A binder at this site has to grip a surface built largely of strands and loops, where small side chains and an aromatic ring lie among charged groups and backbone peptides. Covering the nonpolar parts releases water, but any polar group buried along with them needs a new partner. The target is a HicB-like antitoxin domain-containing protein from a Furfurilactobacillus toxin-antitoxin system, and the binder is a nanobody of 119 residues. All structures here are computed, and each outcome reflects a prediction about the interface rather than a measured affinity.

Target sequence: MQSMANRSVEYYMGLSYQVIIKSVEEAGSQRYFTLSIPELTGLAVAADSISAGIKELADAKKRWFQTNLQLNRPIPEPQADPDDTPRAM

Starting nanobody: QVQLQESGGGLVQAGGSLRLSCAASGSISGIISLGWYRQAPGKLRELVAAISITRYTTYADSVKGRFTISRDNAKNTVYLQMNSLKAEDTAVYYCNARVAGVFGSEDYWGQGTQVTVSS

Predicted starting complex, target first:
């Protein structure tokens, strides 16, 4: 997948990437969640609730695009299926 | 990529106190836990204390009641307050971050800071 030189952060923020959500139990019955977007290499967040994780992922995603555009790295676009909804796993 | 920068090690008298700091930078949104390990010459690296994103703390039995781990989320910095220090606390102390990834977690380590407790 090839990014275009003049696409903006706003353009990519409007695309529908698949999100993986994992619930992880720790010692002492502590639970946290990890949220990641596999197509965006290295983008993962951790939070103590899914709602907090969604907010943190949105912020981290924006920064990921800003950094990669600034460094002229290719940014993959999601599979072209505009009717898909984000999925949790 | 997470980078960890330790500070606060040194020489201290037995019975004294020392505070270690570890600043985390880079892809910090994925940090699941921050903590401290130590390694004395000829021994295996051992967990000293860790604090999770749910604020759950874990301590080695040998340091309970004497050491306190804490985190400043605004600065992405973890601290280890070491009170009532003993000769057996002498070691290189390593900051550790466990970081979320797509297929599991990864550990990141600082360079280590020497703590030497003299009698």

Numbering runs sequentially along each chain rather than following an antibody scheme. In the starting model, binder S29 in CDR1 pairs its backbone with that of target A46, and binder I32 rests on target Y32. In CDR2, I53 lies against target Y32, A46 and A47, and Y56 against target A27 and Q30. In CDR3, A100 meets target T34, while V102 touches target P38 and hydrogen-bonds through its backbone to target K22. Swaps always refer to the binder, and each variant is compared with the incumbent, the best design so far.

The first variant is I31→M/R55→D, and predicted affinity falls sharply. I31 only grazes target A46 and R55 has no stable partner, yet the variant cannot be placed reliably on the target. The old contacts do not explain this, although reversing a charge near an acidic surface could contribute. The starting design remains the incumbent.

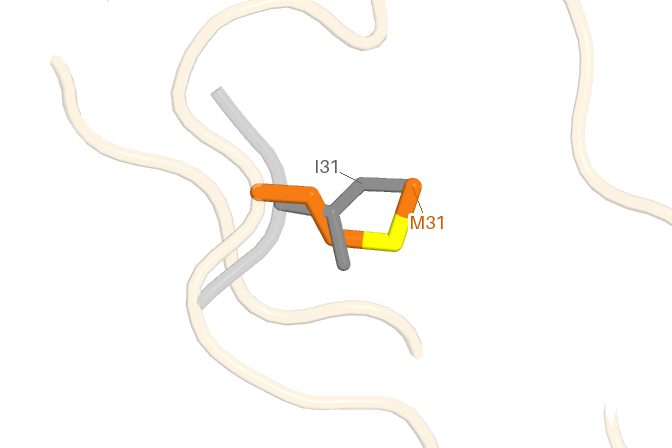
I31→M, with the variant laid onto the earlier pose, shows the old side chain in gray and the new in orange; target residues, blue in these close-ups, are too distant to be drawn. Throughout, dashed lines are the polar contacts of just the one model drawn; some don't hold up in repeat predictions, and the text doesn't count them.

With R98→K/V102→L in CDR3, predicted affinity is essentially unchanged. Lysine gives up the arginine's faint contact with target E26 and Y32. Leucine, like valine, lies against target P38 and keeps the backbone bond to K22, so its extra carbon appears to add little. Neither swap is kept.

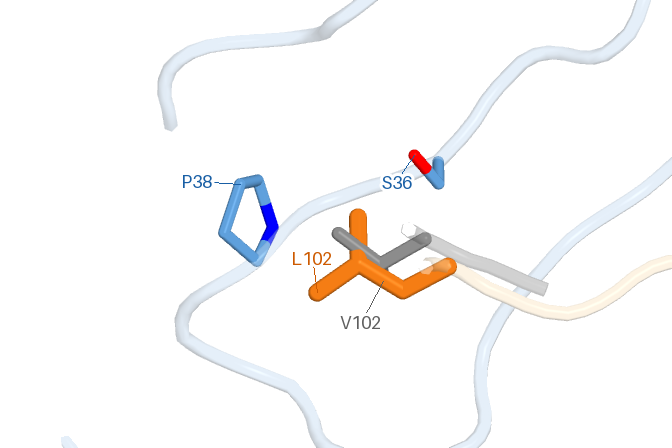
V102→L is shown with target S36 and P38.

I32→P/Y56→L brings a large fall in predicted affinity. No dependable binding arrangement remains once the side chains resting on target Y32 and on target A27 and Q30 are replaced. Proline constrains the backbone and leucine lacks tyrosine's flat ring, so either could be responsible.

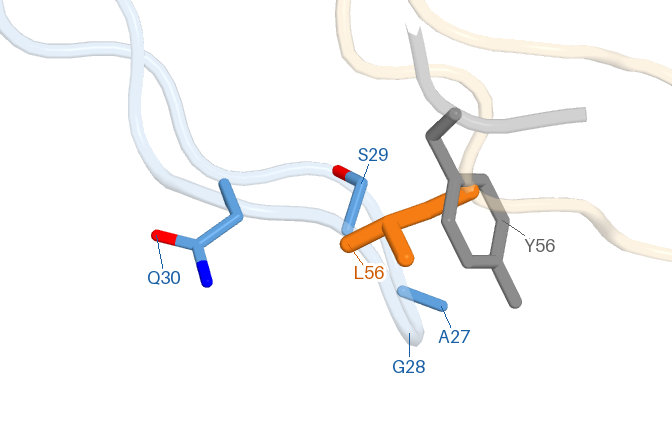
Y56→L is shown with target A27, G28, S29 and Q30.

Predicted affinity rises with S52→H/E106→S, which becomes the incumbent. S52 in CDR2 has no lasting contact, whereas histidine hydrogen-bonds to target E26 and lies against target Y32. An imidazole suits this spot, offering a donor to the carboxylate and a flat face to the ring. Binder S29 also gains a bond to target R63, while A100 and V102 lose their packing on target T34 and P38. Position 106 has no steady partner in either model, so histidine is the likelier cause, though the lost negative charge may matter too.

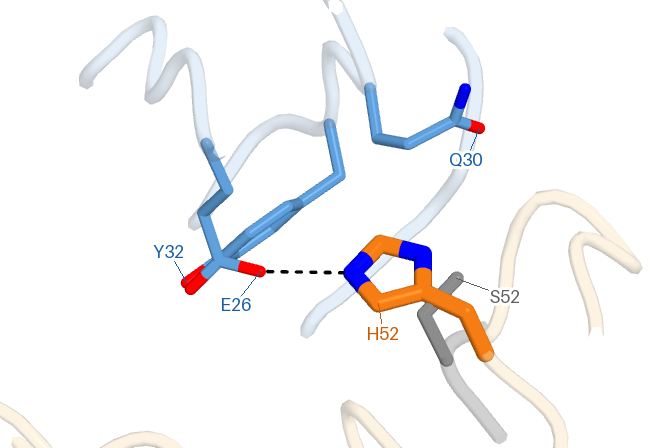
S52→H is shown with target E26, Q30 and Y32.

The next variant, I32→Q/V102→A, is predicted to bind far more weakly. Its position on the target is uncertain. Glutamine puts a polar amide where isoleucine covers target Y32, and alanine could in principle keep the backbone bond to target K22, which casts more suspicion on position 32.

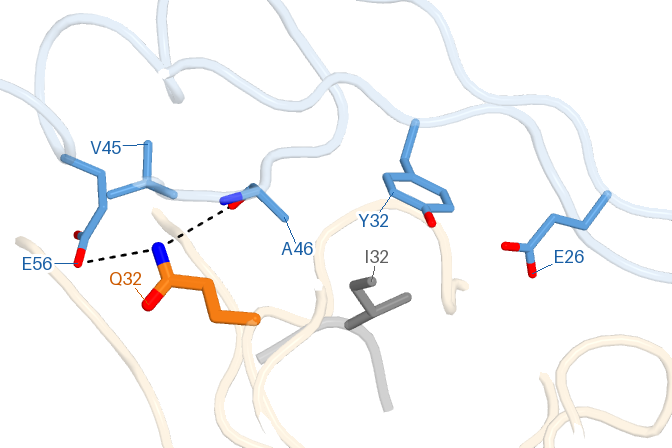
I32→Q is shown with target E26, Y32, V45, A46 and E56.

For S29→K/R55→K/Y56→I, predicted affinity drops steeply, and the model finds no convincing complex. In the incumbent, binder S29 touches target V45, pairs with the A46 backbone and bonds to R63, so lysine would bring a positive charge close to that arginine. Binder Y56 also loses the ring that lies on target Q30, while R55 has only a marginal contact with target D48 to lose. The effects cannot be separated.

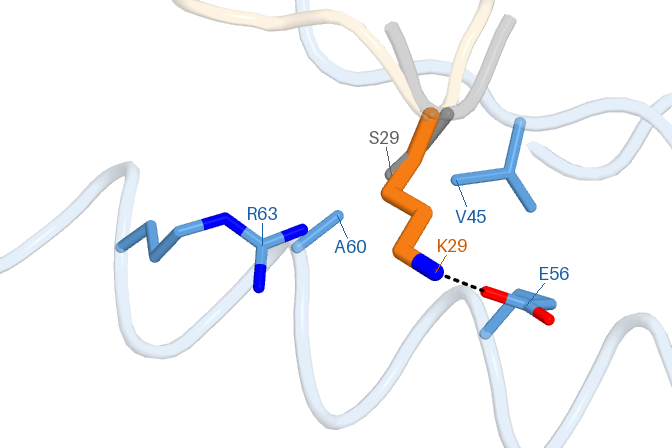
S29→K is shown with target V45, E56, A60 and R63.

G30→A/V102→Q raises predicted affinity, and both swaps are carried forward. Alanine, like glycine, only brushes target A44, V45 and A46. Glutamine trades the backbone bond to target K22 for hydrogen bonds to the backbone of target I37, L40 and L43. Its amide can both donate and accept, a good match for peptide groups in a loop. This plausibly drives the gain, which comes despite binder S29 losing its bond to target R63.

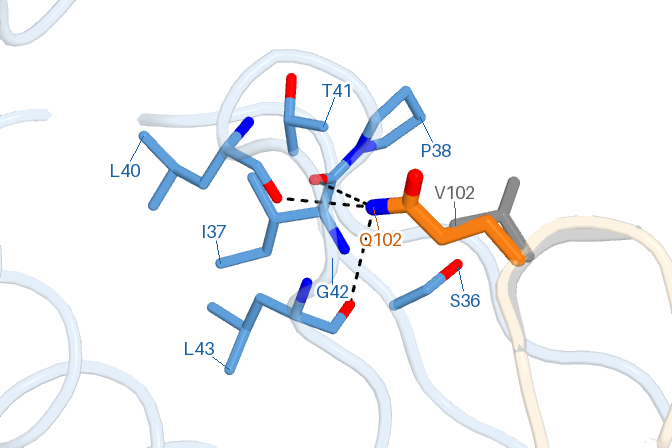
V102→Q is shown with target S36, I37, P38, L40, T41, G42 and L43.

Under A100→V/Q102→Y, predicted affinity falls and the incumbent stands. Valine extends the contact that alanine now makes with target T34 to A44 and A46, and binder S29 picks up a bond to target E56. Tyrosine, however, finds no stable partner in place of glutamine's bonds to the loop. The added packing apparently fails to make up for them.

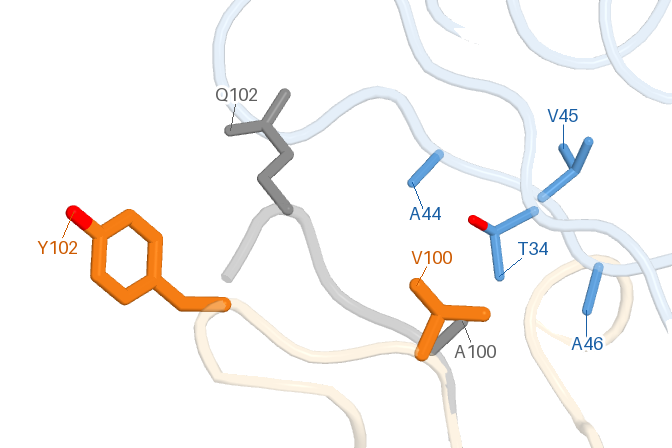
Q102→Y and A100→V, with the old binder laid onto the new pose, are shown with target T34, A44, V45 and A46.

A30→R/Y56→F lowers predicted affinity greatly and leaves the docking unresolved. Arginine may be too long for the position beside target A44 to A46. Phenylalanine retains a ring that could lie on target Q30 but lacks the hydroxyl, whose importance this pairing cannot reveal.

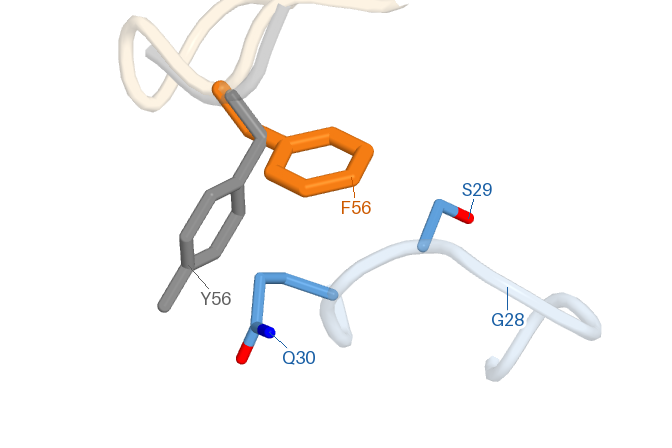
Y56→F, with the variant laid onto the earlier pose, is shown with target G28, S29 and Q30.

A large fall in predicted affinity follows H52→S/Q102→V. These reversions remove the side chains that engage target E26 and Y32 and the backbone of the I37 to L43 loop, and no reliable placement survives. The result supports the joint value of histidine and glutamine, though lost contacts do not fully explain it, since the starting design docks with serine and valine.

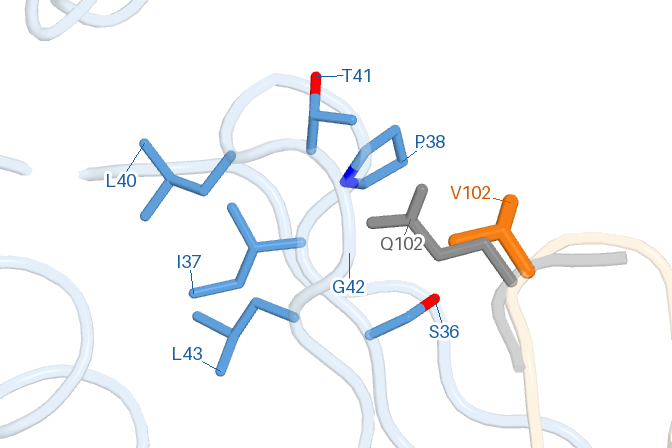
Q102→V is shown with target S36, I37, P38, L40, T41, G42 and L43.

S29→Y/R98→N also sends predicted affinity far below the incumbent's. Tyrosine keeps the contact with target V45 and the backbone pairing with A46, and reaches further to target E56, D59 and A60. However, R98 forms a salt bridge with target E26 in the incumbent, and the shorter, neutral asparagine has no steady partner. Binder Q102 also loses its bond to target L43 while gaining a backbone bond to K22. The broken salt bridge is a likely cost, though the bulky tyrosine may displace the binder as well.

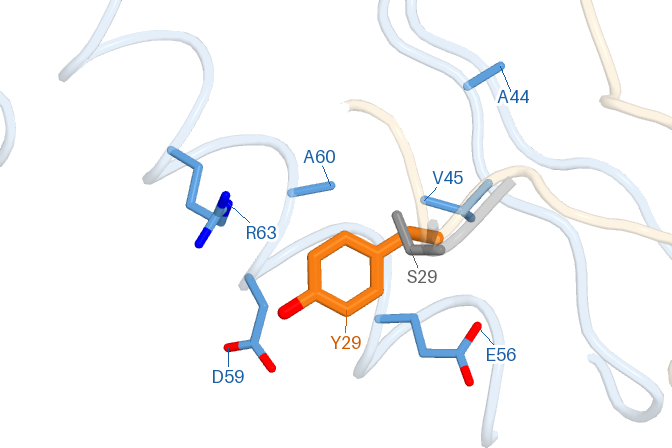
S29→Y is shown with target A44, V45, E56, D59, A60 and R63.

When CDR1 carries I31→T/I32→Q, predicted affinity falls heavily. Both positions become polar, and the binder has no well-defined position. I31 makes only slight contact with target A46, so the repeated poor showing of glutamine at 32 suggests that target Y32 needs a nonpolar neighbour.

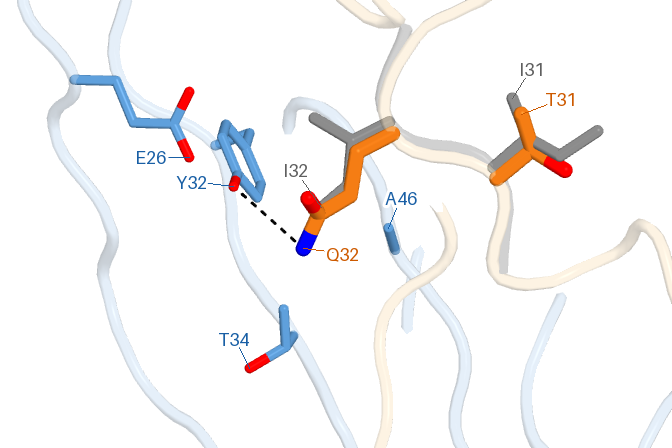
I32→Q and I31→T are shown with target E26, Y32, T34 and A46.

H52→Y/T54→G is expected to bind much less tightly, and its modelled placement is unreliable. Tyrosine is aromatic, but its donor sits further out than histidine's and may miss target E26. T54 only skims target Q30, R31 and D48, although glycine there could loosen CDR2.

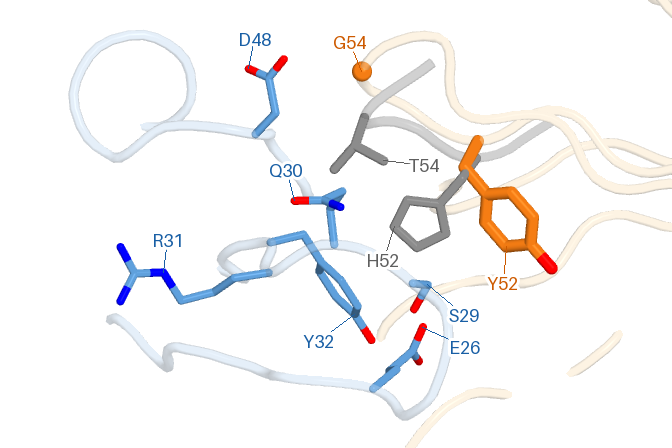
H52→Y and T54→G, with the variant laid onto the earlier pose, are shown with target E26, S29, Q30, R31, Y32 and D48.

With I53→V/G101→L/F103→N, predicted affinity rises, making this the new incumbent. Valine stays against target Y32 and A47 but gives up A46. Leucine grazes target A44 much as glycine does, and asparagine lightly touches target K22, where phenylalanine has no stable contact. The clearest gain is elsewhere, as binder S29 now hydrogen-bonds to target E56 and R63. The binder may be settling differently, but no single swap can be credited.

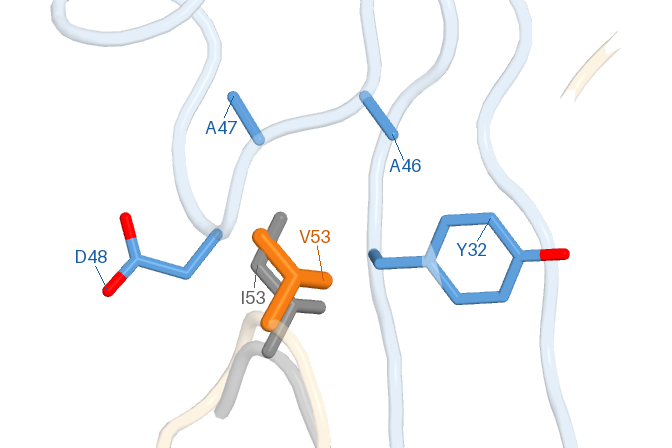
I53→V is shown with target Y32, A46, A47 and D48.

Predicted affinity falls a long way with A30→Y/N103→E. Tyrosine bonds to the backbone of target G42 and lies against L43, A44 and V45, and binder Q102 adds packing on G42, while glutamate loses the light contact with target K22. These mostly richer contacts do not explain the decline. Strain from the large ring or the cost of an unpaired charge is possible.

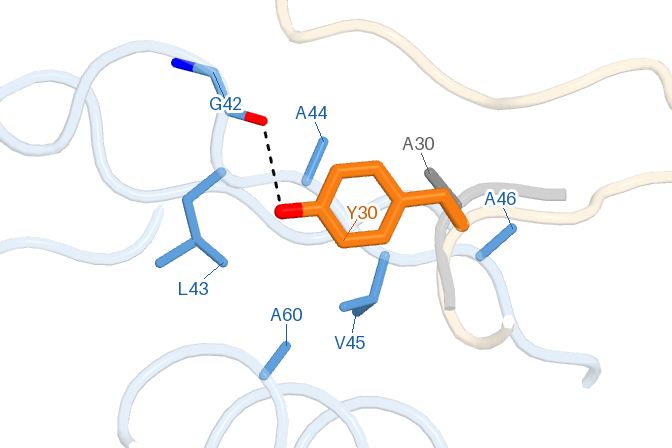
A30→Y is shown with target G42, L43, A44, V45, A46 and A60.

R98→N/Q102→S causes a steep fall in predicted affinity. The salt bridge to target E26 disappears, and serine merely brushes target K22, S36, G42, L43 and A44. It seems too short to reproduce glutamine's bonds to the loop backbone, and both losses probably contribute.

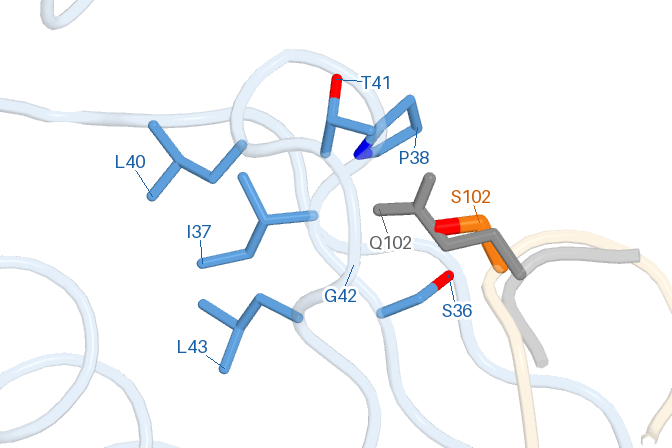
Q102→S is shown with target S36, I37, P38, L40, T41, G42 and L43.

The best design overall is the incumbent produced by I53→V/G101→L/F103→N, which also retains G30→A, S52→H, V102→Q and E106→S. Its predicted affinity is far above that of the start, and its interface is modelled with confidence.

Final nanobody: QVQLQESGGGLVQAGGSLRLSCAASGSISAIISLGWYRQAPGKLRELVAAIHVTRYTTYADSVKGRFTISRDNAKNTVYLQMNSLKAEDTAVYYCNARVALQNGSSDYWGQGTQVTVSS

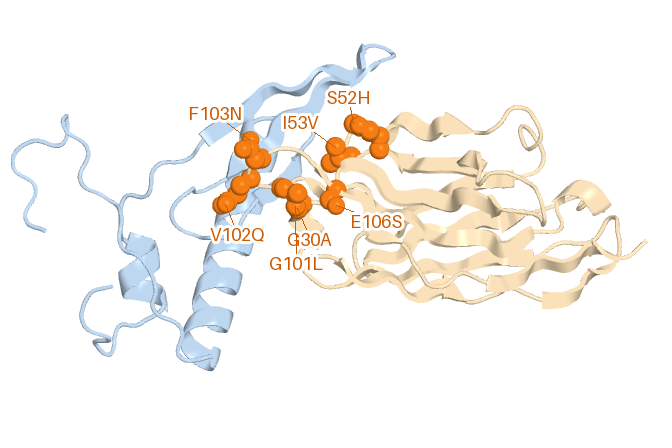
The whole final complex shows the target in pale blue, the binder in pale orange and the side chains that differ from the start as orange spheres.

The predictions favor a binder that surrounds target Y32 with nonpolar side chains at 32 and 53 and a histidine at 52, which also bonds to target E26. They favor arginine at 98 to pair with that same glutamate, and glutamine at 102, whose amide reaches the backbone of target I37, L40 and L43. Serine at 29 pairs with the target A46 backbone and bonds to E56 and R63. In the final model CDR2 completes the interface, with T54 bonding to target Q30, Y56 lying against it and R55 forming a salt bridge to target D48.

Because swaps always come in groups, the warnings are inferences. The predictions argue against proline or glutamine at 32, bulky residues at 29 and 30, a short neutral residue at 98, and replacing H52, Y56 or Q102. Extra contact area does not reliably help here, and the preferred designs combine compact nonpolar packing with polar groups that reach a specific partner.